Edits to a minibinder against a Phenylobacterium host attachment protein

The starting design is a 63-residue minibinder that lays its first two helices against a host attachment protein from Phenylobacterium, possibly a single domain of it.

Target: MTVSERTRILVAAGGGARWIERARDHSDPVTLGEMKPPTVHAHQGPPGVSFESATAMRHGTGQHGLADRRRKAFAKELADLLNRQAQKGEYEHLVLAAPPRLLKAIREDLSEGARSRIRAEIPKDLLKVSNHDIKAWLHAPGLL

Starting binder: SFEARKAFALALLREVLAELEGEEDPERDIRFFLSRFRRLGVPPAIMEAMREEAREWLERRRQ

In silico complex, binder last:
Amino acid sequence: MTVSERTRILVAAGGGARWIERARDHSDPVTLGEMKPPTVHAHQGPPGVSFESATAMRHGTGQHGLADRRRKAFAKELADLLNRQAQKGEYEHLVLAAPPRLLKAIREDLSEGARSRIRAEIPKDLLKVSNHDIKAWLHAPGLL
Amino acid sequence: SFEARKAFALALLREVLAELEGEEDPERDIRFFLSRFRRLGVPPAIMEAMREEAREWLERRRQ
């Protein structure tokens, strides 16, 4: 138990997230949990698309920021989880896999403890990738 | 191998560029992610290849 270094892998995208523990040699990584994003209705008021959206922008209540706020809220929930896990000593190494903007938002809310454990940042939506295939991404050269 | 590392890094860059499709000012975000790749240890030769592909992508947008 105390000998092996544990790697936590967060895989996140607009459709949700899961966190995985790298299994000991030769077995597939194990999903420890999943999280659903908050409901986001970006198309209800995309910037400049609807008559009311244009009016809101003129009054400074801009709807172009709604999707950004939802991304940041989800990113904060994920970062809070990773920060608590780091504080509890649940992992020594952290891998983040998420689309570029979500990845950036998560990283910005990580504590120094969690951030110092980062071994890789993969700016790619891997949510649909199986745990078996995630293992191959962890062995990919050049960035780890 | 070096070639495998290069191919992997370029694939990641392409994910960044794809998300920036349609952005008015993508250069700022491109610089941010290139900086992250460098700080996480991507070798200088591969970084140069990534910068060149990003430059080519930006040139295509201007046409």

Binder helix 1 runs from target Trp137 and Leu143 past Lys124 to Pro100 and Arg101. Helix 2 covers target Lys104, Glu121 and Pro123. Every residue named from position 99 upward is the target's, and lower numbers are the binder's. All structures and all effects on binding are computed, not measured. Each trial is compared with the parent sequence, the best design up to that point.

If R36Y is applied in the first trial, predicted binding falls sharply. Arg36, on helix 2, forms a salt bridge with target Glu121 while lying near the like charge of Arg107. Tyrosine cannot form that bridge and may be too bulky here, but the variant has no reliable placement from which to judge.

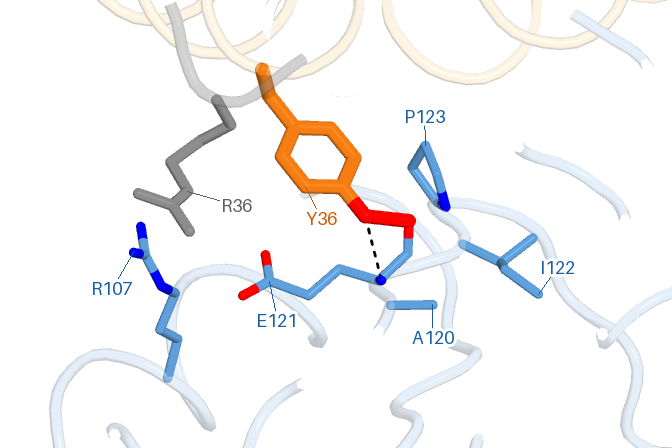
R36Y near target Arg107 and Glu121, with the old side chain gray, the new one orange and target residues blue. These views use one predicted model apiece and draw its polar contacts as dashes; the text follows the consensus of the predictions, so the two can differ.

In trial 2, S1N with D29N greatly reduces predicted binding, and the complex is again unresolved. Ser1 makes no lasting contact, whereas Asp29 on helix 2 pairs with target Lys104. Losing that charge is the likelier cause.

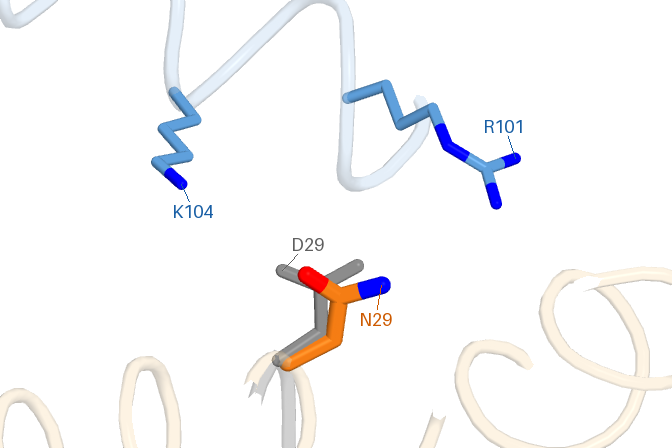
D29N, overlaid on the parent pose, with target Arg101 and Lys104.

Trial 3 tests E19K with R36K, and the computed verdict is a large loss, with no dependable pose. Glu19 on helix 1 rests against target Pro100 and hydrogen-bonds with Arg101, which may repel a lysine. Lys36 keeps its charge but has less reach than arginine. Either edit could be responsible.

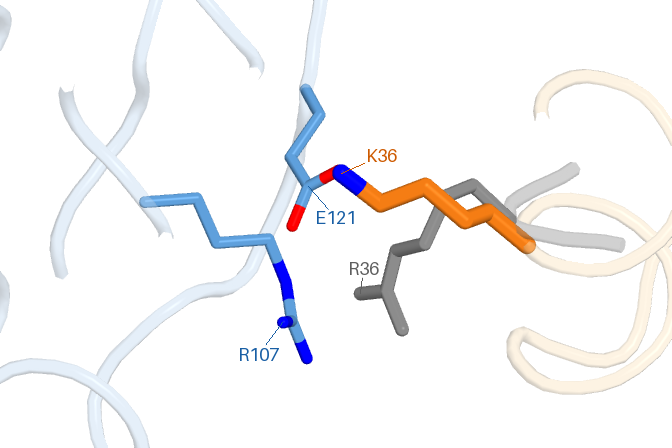
R36K, overlaid on the parent pose, with target Arg107 and Glu121.

With E15Q and E19Q applied in trial 4, binding is expected to drop steeply. These helix 1 glutamates face target Lys124 and Arg101, respectively. Neutralizing both plausibly removes too much attraction, although the variant's placement is too uncertain to confirm this.

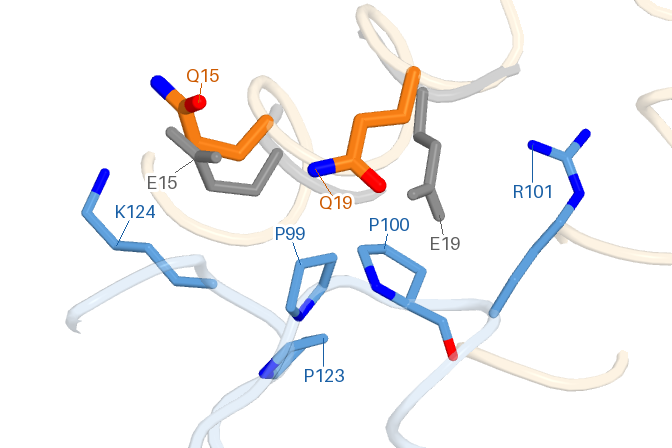
E15Q and E19Q, overlaid on the parent pose, with target Pro100, Arg101 and Lys124.

In trial 5, L40E leaves predicted binding about the same. Leu40 on helix 2 lies against target Glu121. Glu40 also reaches Ala120 and hydrogen-bonds to the Glu121 backbone, a benefit perhaps offset by bringing like charges together.

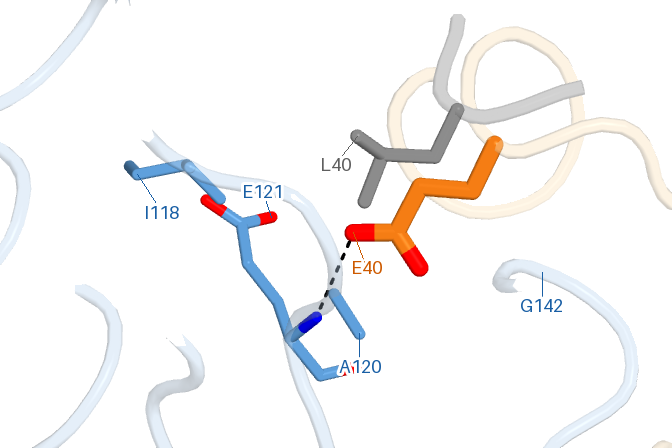
L40E beside target Ala120 and Glu121.

Trial 6 pairs E23D with R36V, for a predicted gain. In the loop after helix 1, Asp23 only grazes target Arg101, with which Glu23 formed a salt bridge. Val36 keeps contact with Glu121, and binder Arg39 takes over the bridge to it, along with the proximity to Arg107. A small side chain at 36 may make room for this exchange, though neither edit is isolated. Both enter the parent sequence.

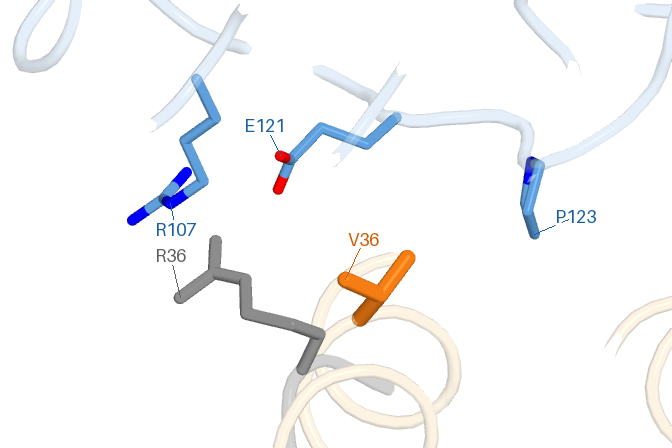
R36V among target Arg107, Glu121 and Pro123.

If F33Y is applied in trial 7, modelled binding goes down. Phe33 on helix 2 sits against target Pro100 and Pro123. Tyr33 hydrogen-bonds to the Pro100 backbone and touches Lys104 but leaves Pro123, suggesting that the nonpolar contact is worth more than the new bond.

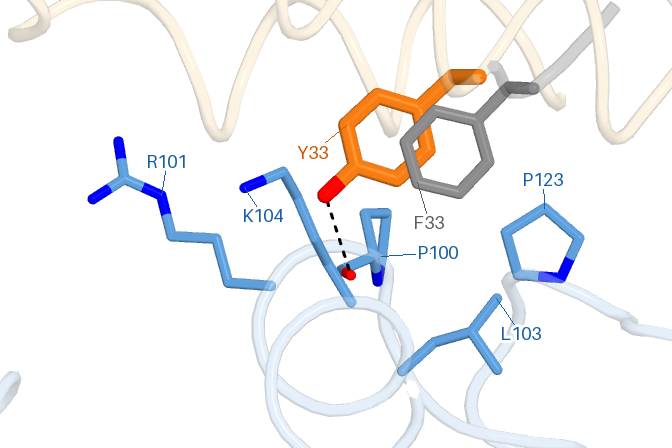
F33Y with target Pro100, Lys104 and Pro123.

In trial 8, E21M has little effect on predicted binding. Loop residue Glu21 only brushes target Arg101 and methionine makes no persistent contact, so little changes at the interface.

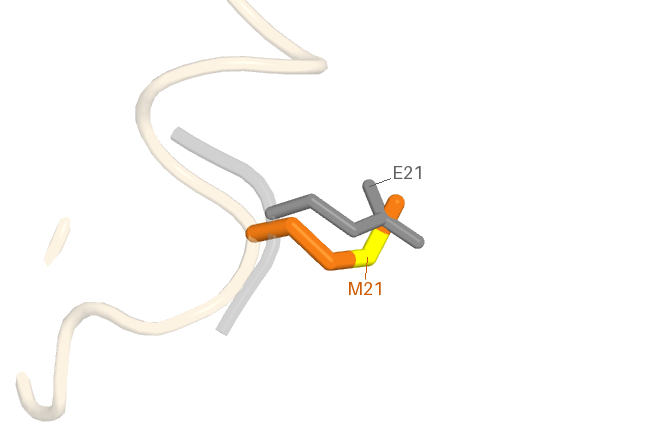
E21M, with no target residue near enough to draw.

Trial 9 combines R5A with L40N, and the computed result is a gain. On helix 1, Ala5 retains the contact Arg5 had with target Pro141 but not with Gly142. Asn40 gives up leucine's contacts with Leu143 and Leu144, stays against Ala120 and hydrogen-bonds to the Glu121 backbone. It thus bonds as Glu40 did without the repulsion, which may help, although R5A could also contribute. Both edits are carried forward.

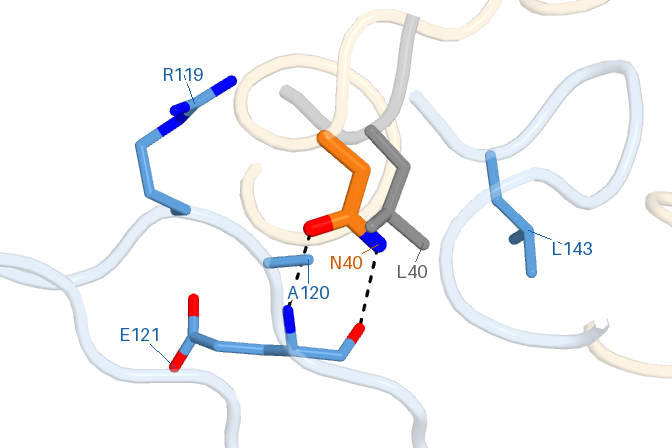
L40N with target Ala120, Glu121 and Leu143.

With F8N and E15Q applied in trial 10, binding is predicted to stay roughly level. Asn8 on helix 1 loses the contacts of Phe8 with target Trp137, Ala140 and Leu143, and Gln15 replaces the Lys124 salt bridge with a hydrogen bond. Binder Leu12 gains Pro123, while Glu19 loses some contact with Arg101. The contacts do not explain why these losses cost so little.

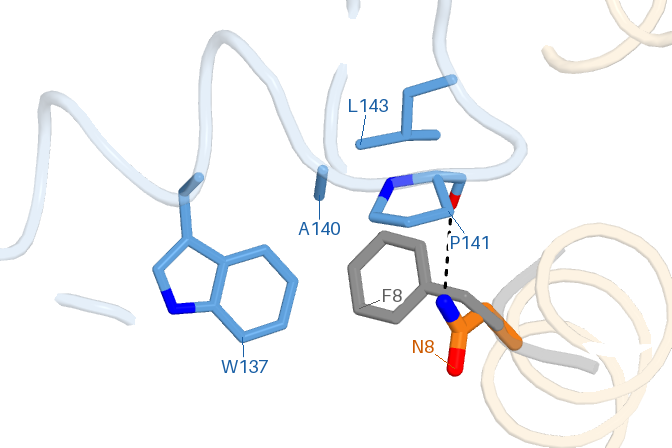
F8N facing target Trp137, Ala140 and Leu143.

In trial 11, F8Q with N40R strongly reduces expected binding. Gln8 also abandons the nonpolar patch, and Glu19 again loosens from target Arg101. Arg40 leaves Ala120 and Glu121 to touch Leu143 and bond with the Trp137 backbone. Since a polar residue at 8 was tolerated before, the long arginine is the stronger suspect.

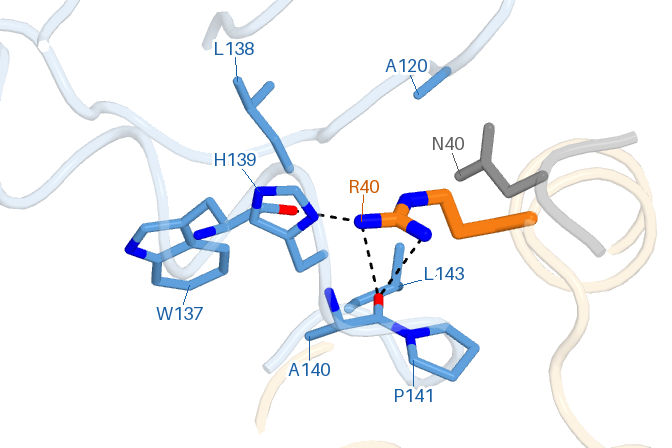
N40R with target Ala120, Trp137 and Leu143.

Trial 12 tests A9L alone, and the prediction is a gain. Ala9 on helix 1 has no stable contact, whereas leucine reaches target Leu143, probably burying more nonpolar surface. The edit joins the parent sequence.

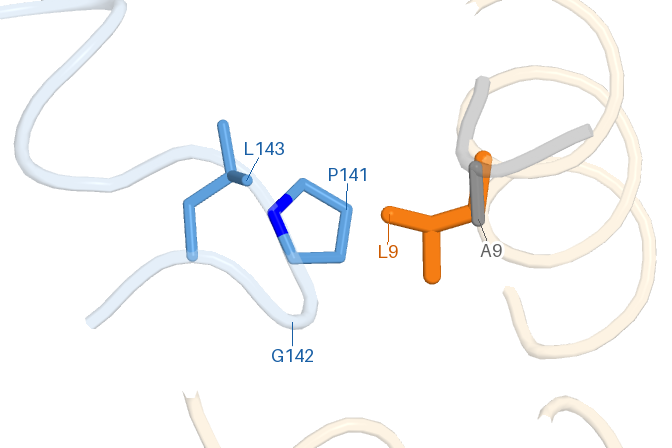
A9L beside target Gly142 and Leu143.

If L12M and D29T are applied in trial 13, predicted binding declines. Met12 on helix 1 exchanges leucine's contact with target Lys124 for Pro123, Trp137 and Leu143. Thr29 loses the salt bridge to Lys104 and scarcely reaches it, a loss the added packing apparently does not repay.

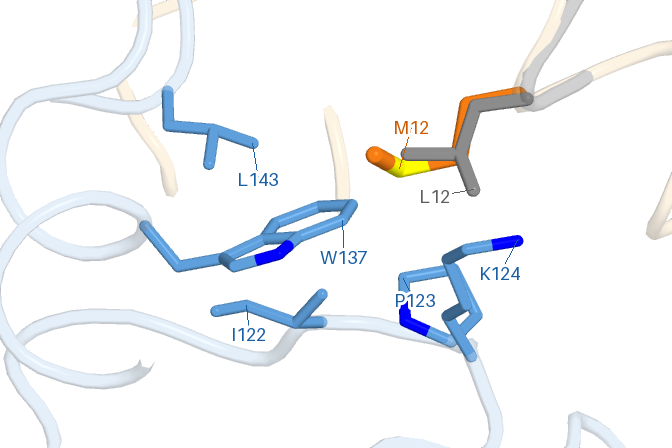
L12M among target Pro123, Lys124, Trp137 and Leu143.

In trial 14, L9I with E19Q leaves modelled binding essentially unchanged. Ile9 touches target Gly142 in place of Leu143. Gln19 no longer leans on Arg101 but keeps the backbone hydrogen bond to it and the Pro100 contact. The charge at 19 therefore seems dispensable in this parent, where Glu15 remains.

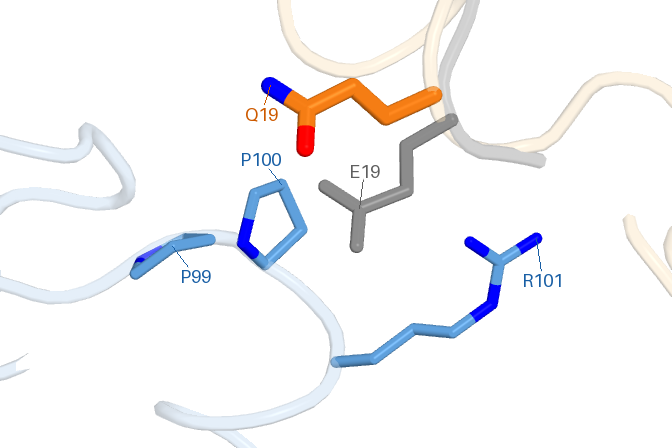
E19Q with target Pro100 and Arg101.

Trial 15 pairs E19W with N40I, and the computed verdict is a large loss, with no trustworthy pose. Tryptophan may crowd target Pro100 and Arg101, and the isoleucine side chain cannot reproduce the hydrogen bond from Asn40 to Glu121. Their effects cannot be separated.

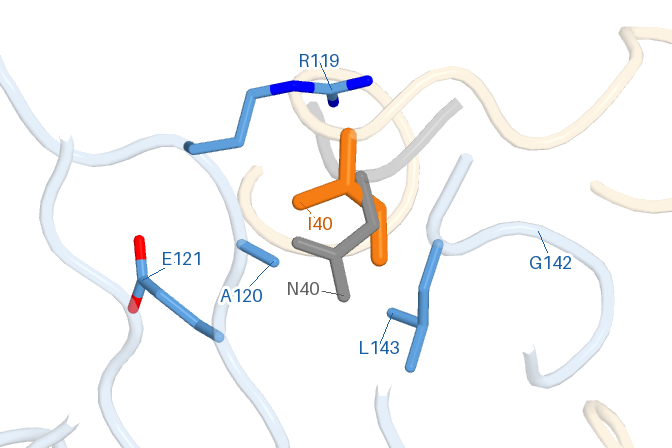
N40I near target Ala120, Glu121 and Leu143.

With L12M and R31E applied in trial 16, binding is expected to stay about flat. Met12 again moves from target Lys124 to Pro123 and Trp137, while position 31 on helix 2 stays clear of the target. This points to D29T as the liability in trial 13.

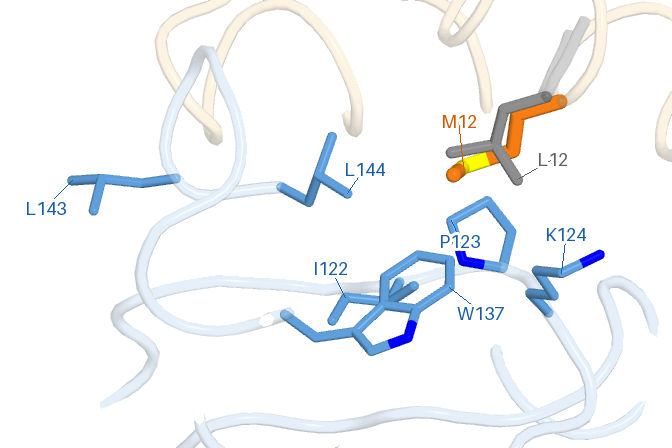
L12M with target Pro123, Lys124 and Trp137.

In trial 17, D29T with R38E reduces predicted binding. Position 38 on helix 2 has no lasting contact either way. Thr29 again forfeits the bridge to target Lys104, and a bridge that binder Asp23 makes with Arg101 in this parent also disappears. The repeated decline supports a need for the acid at 29.

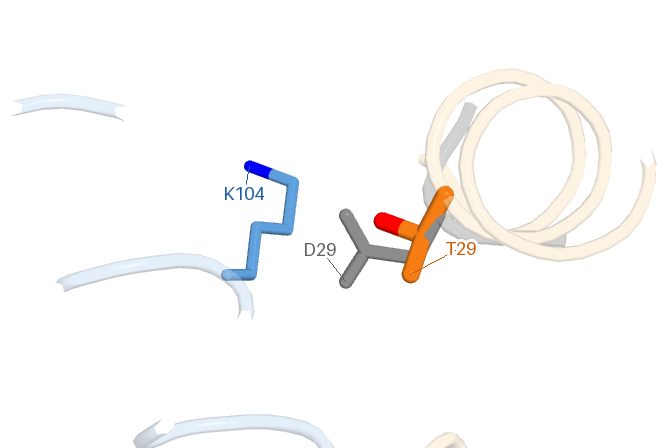
D29T opposite target Lys104.

Trial 18 combines R39Y with V42I, for a large predicted loss. Loop residue 42 touches target Gly142 as either valine or isoleucine. Tyr39 on helix 2 makes no sustained contact, so losing the salt bridge from Arg39 to Glu121 is the probable cause, even though the repulsion from Arg107 goes too.

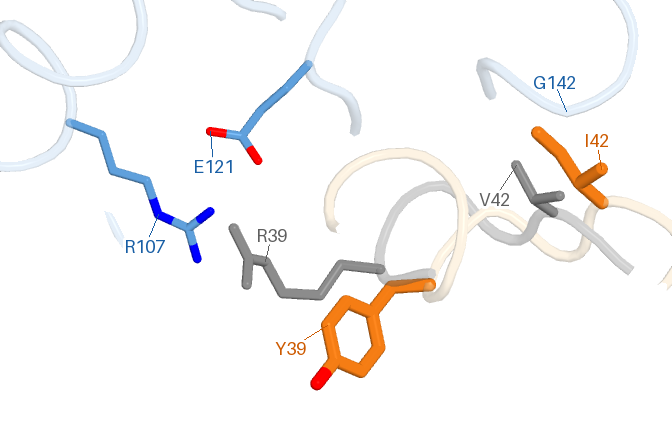
R39Y and V42I with target Arg107, Glu121 and Gly142.

The best design overall comes from trial 12 and carries R5A, A9L, E23D, R36V and L40N. Its interface is modelled with confidence, and it is predicted to bind far better than the starting design.

Final binder: SFEAAKAFLLALLREVLAELEGDEDPERDIRFFLSVFRRNGVPPAIMEAMREEAREWLERRRQ

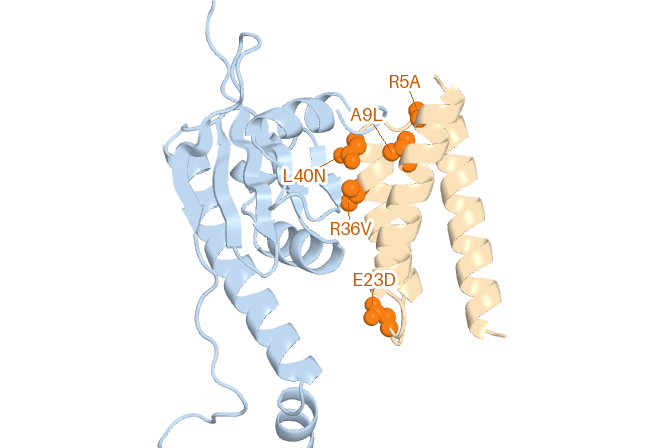
The final complex, with the target pale blue, the binder pale orange and side chains that differ from the start as orange spheres.

Against this target, the predictions favor a nonpolar center bordered by complementary charges. Binder Phe33 covers target Pro100 and Pro123, supported by the untested Val16 and Phe37, and Leu9 extends the packing to Leu143. The charges best supported are Asp29 opposite target Lys104 and Arg39 opposite Glu121. Small Val36 and short, neutral Asn40 appear to suit the strand around Glu121, although each arrived with another edit. Positions 8, 12, 21 and 31 tolerate some change, and glutamine is accepted at 15 or 19 in separate later variants.

The predictions argue against tyrosine at 33 or 36 and, less directly, against removing the charge at 29 or 39 or neutralizing 15 and 19 together. Lysine or tryptophan at 19 and arginine or isoleucine at 40 are also suspect, though each was tried only in a pair.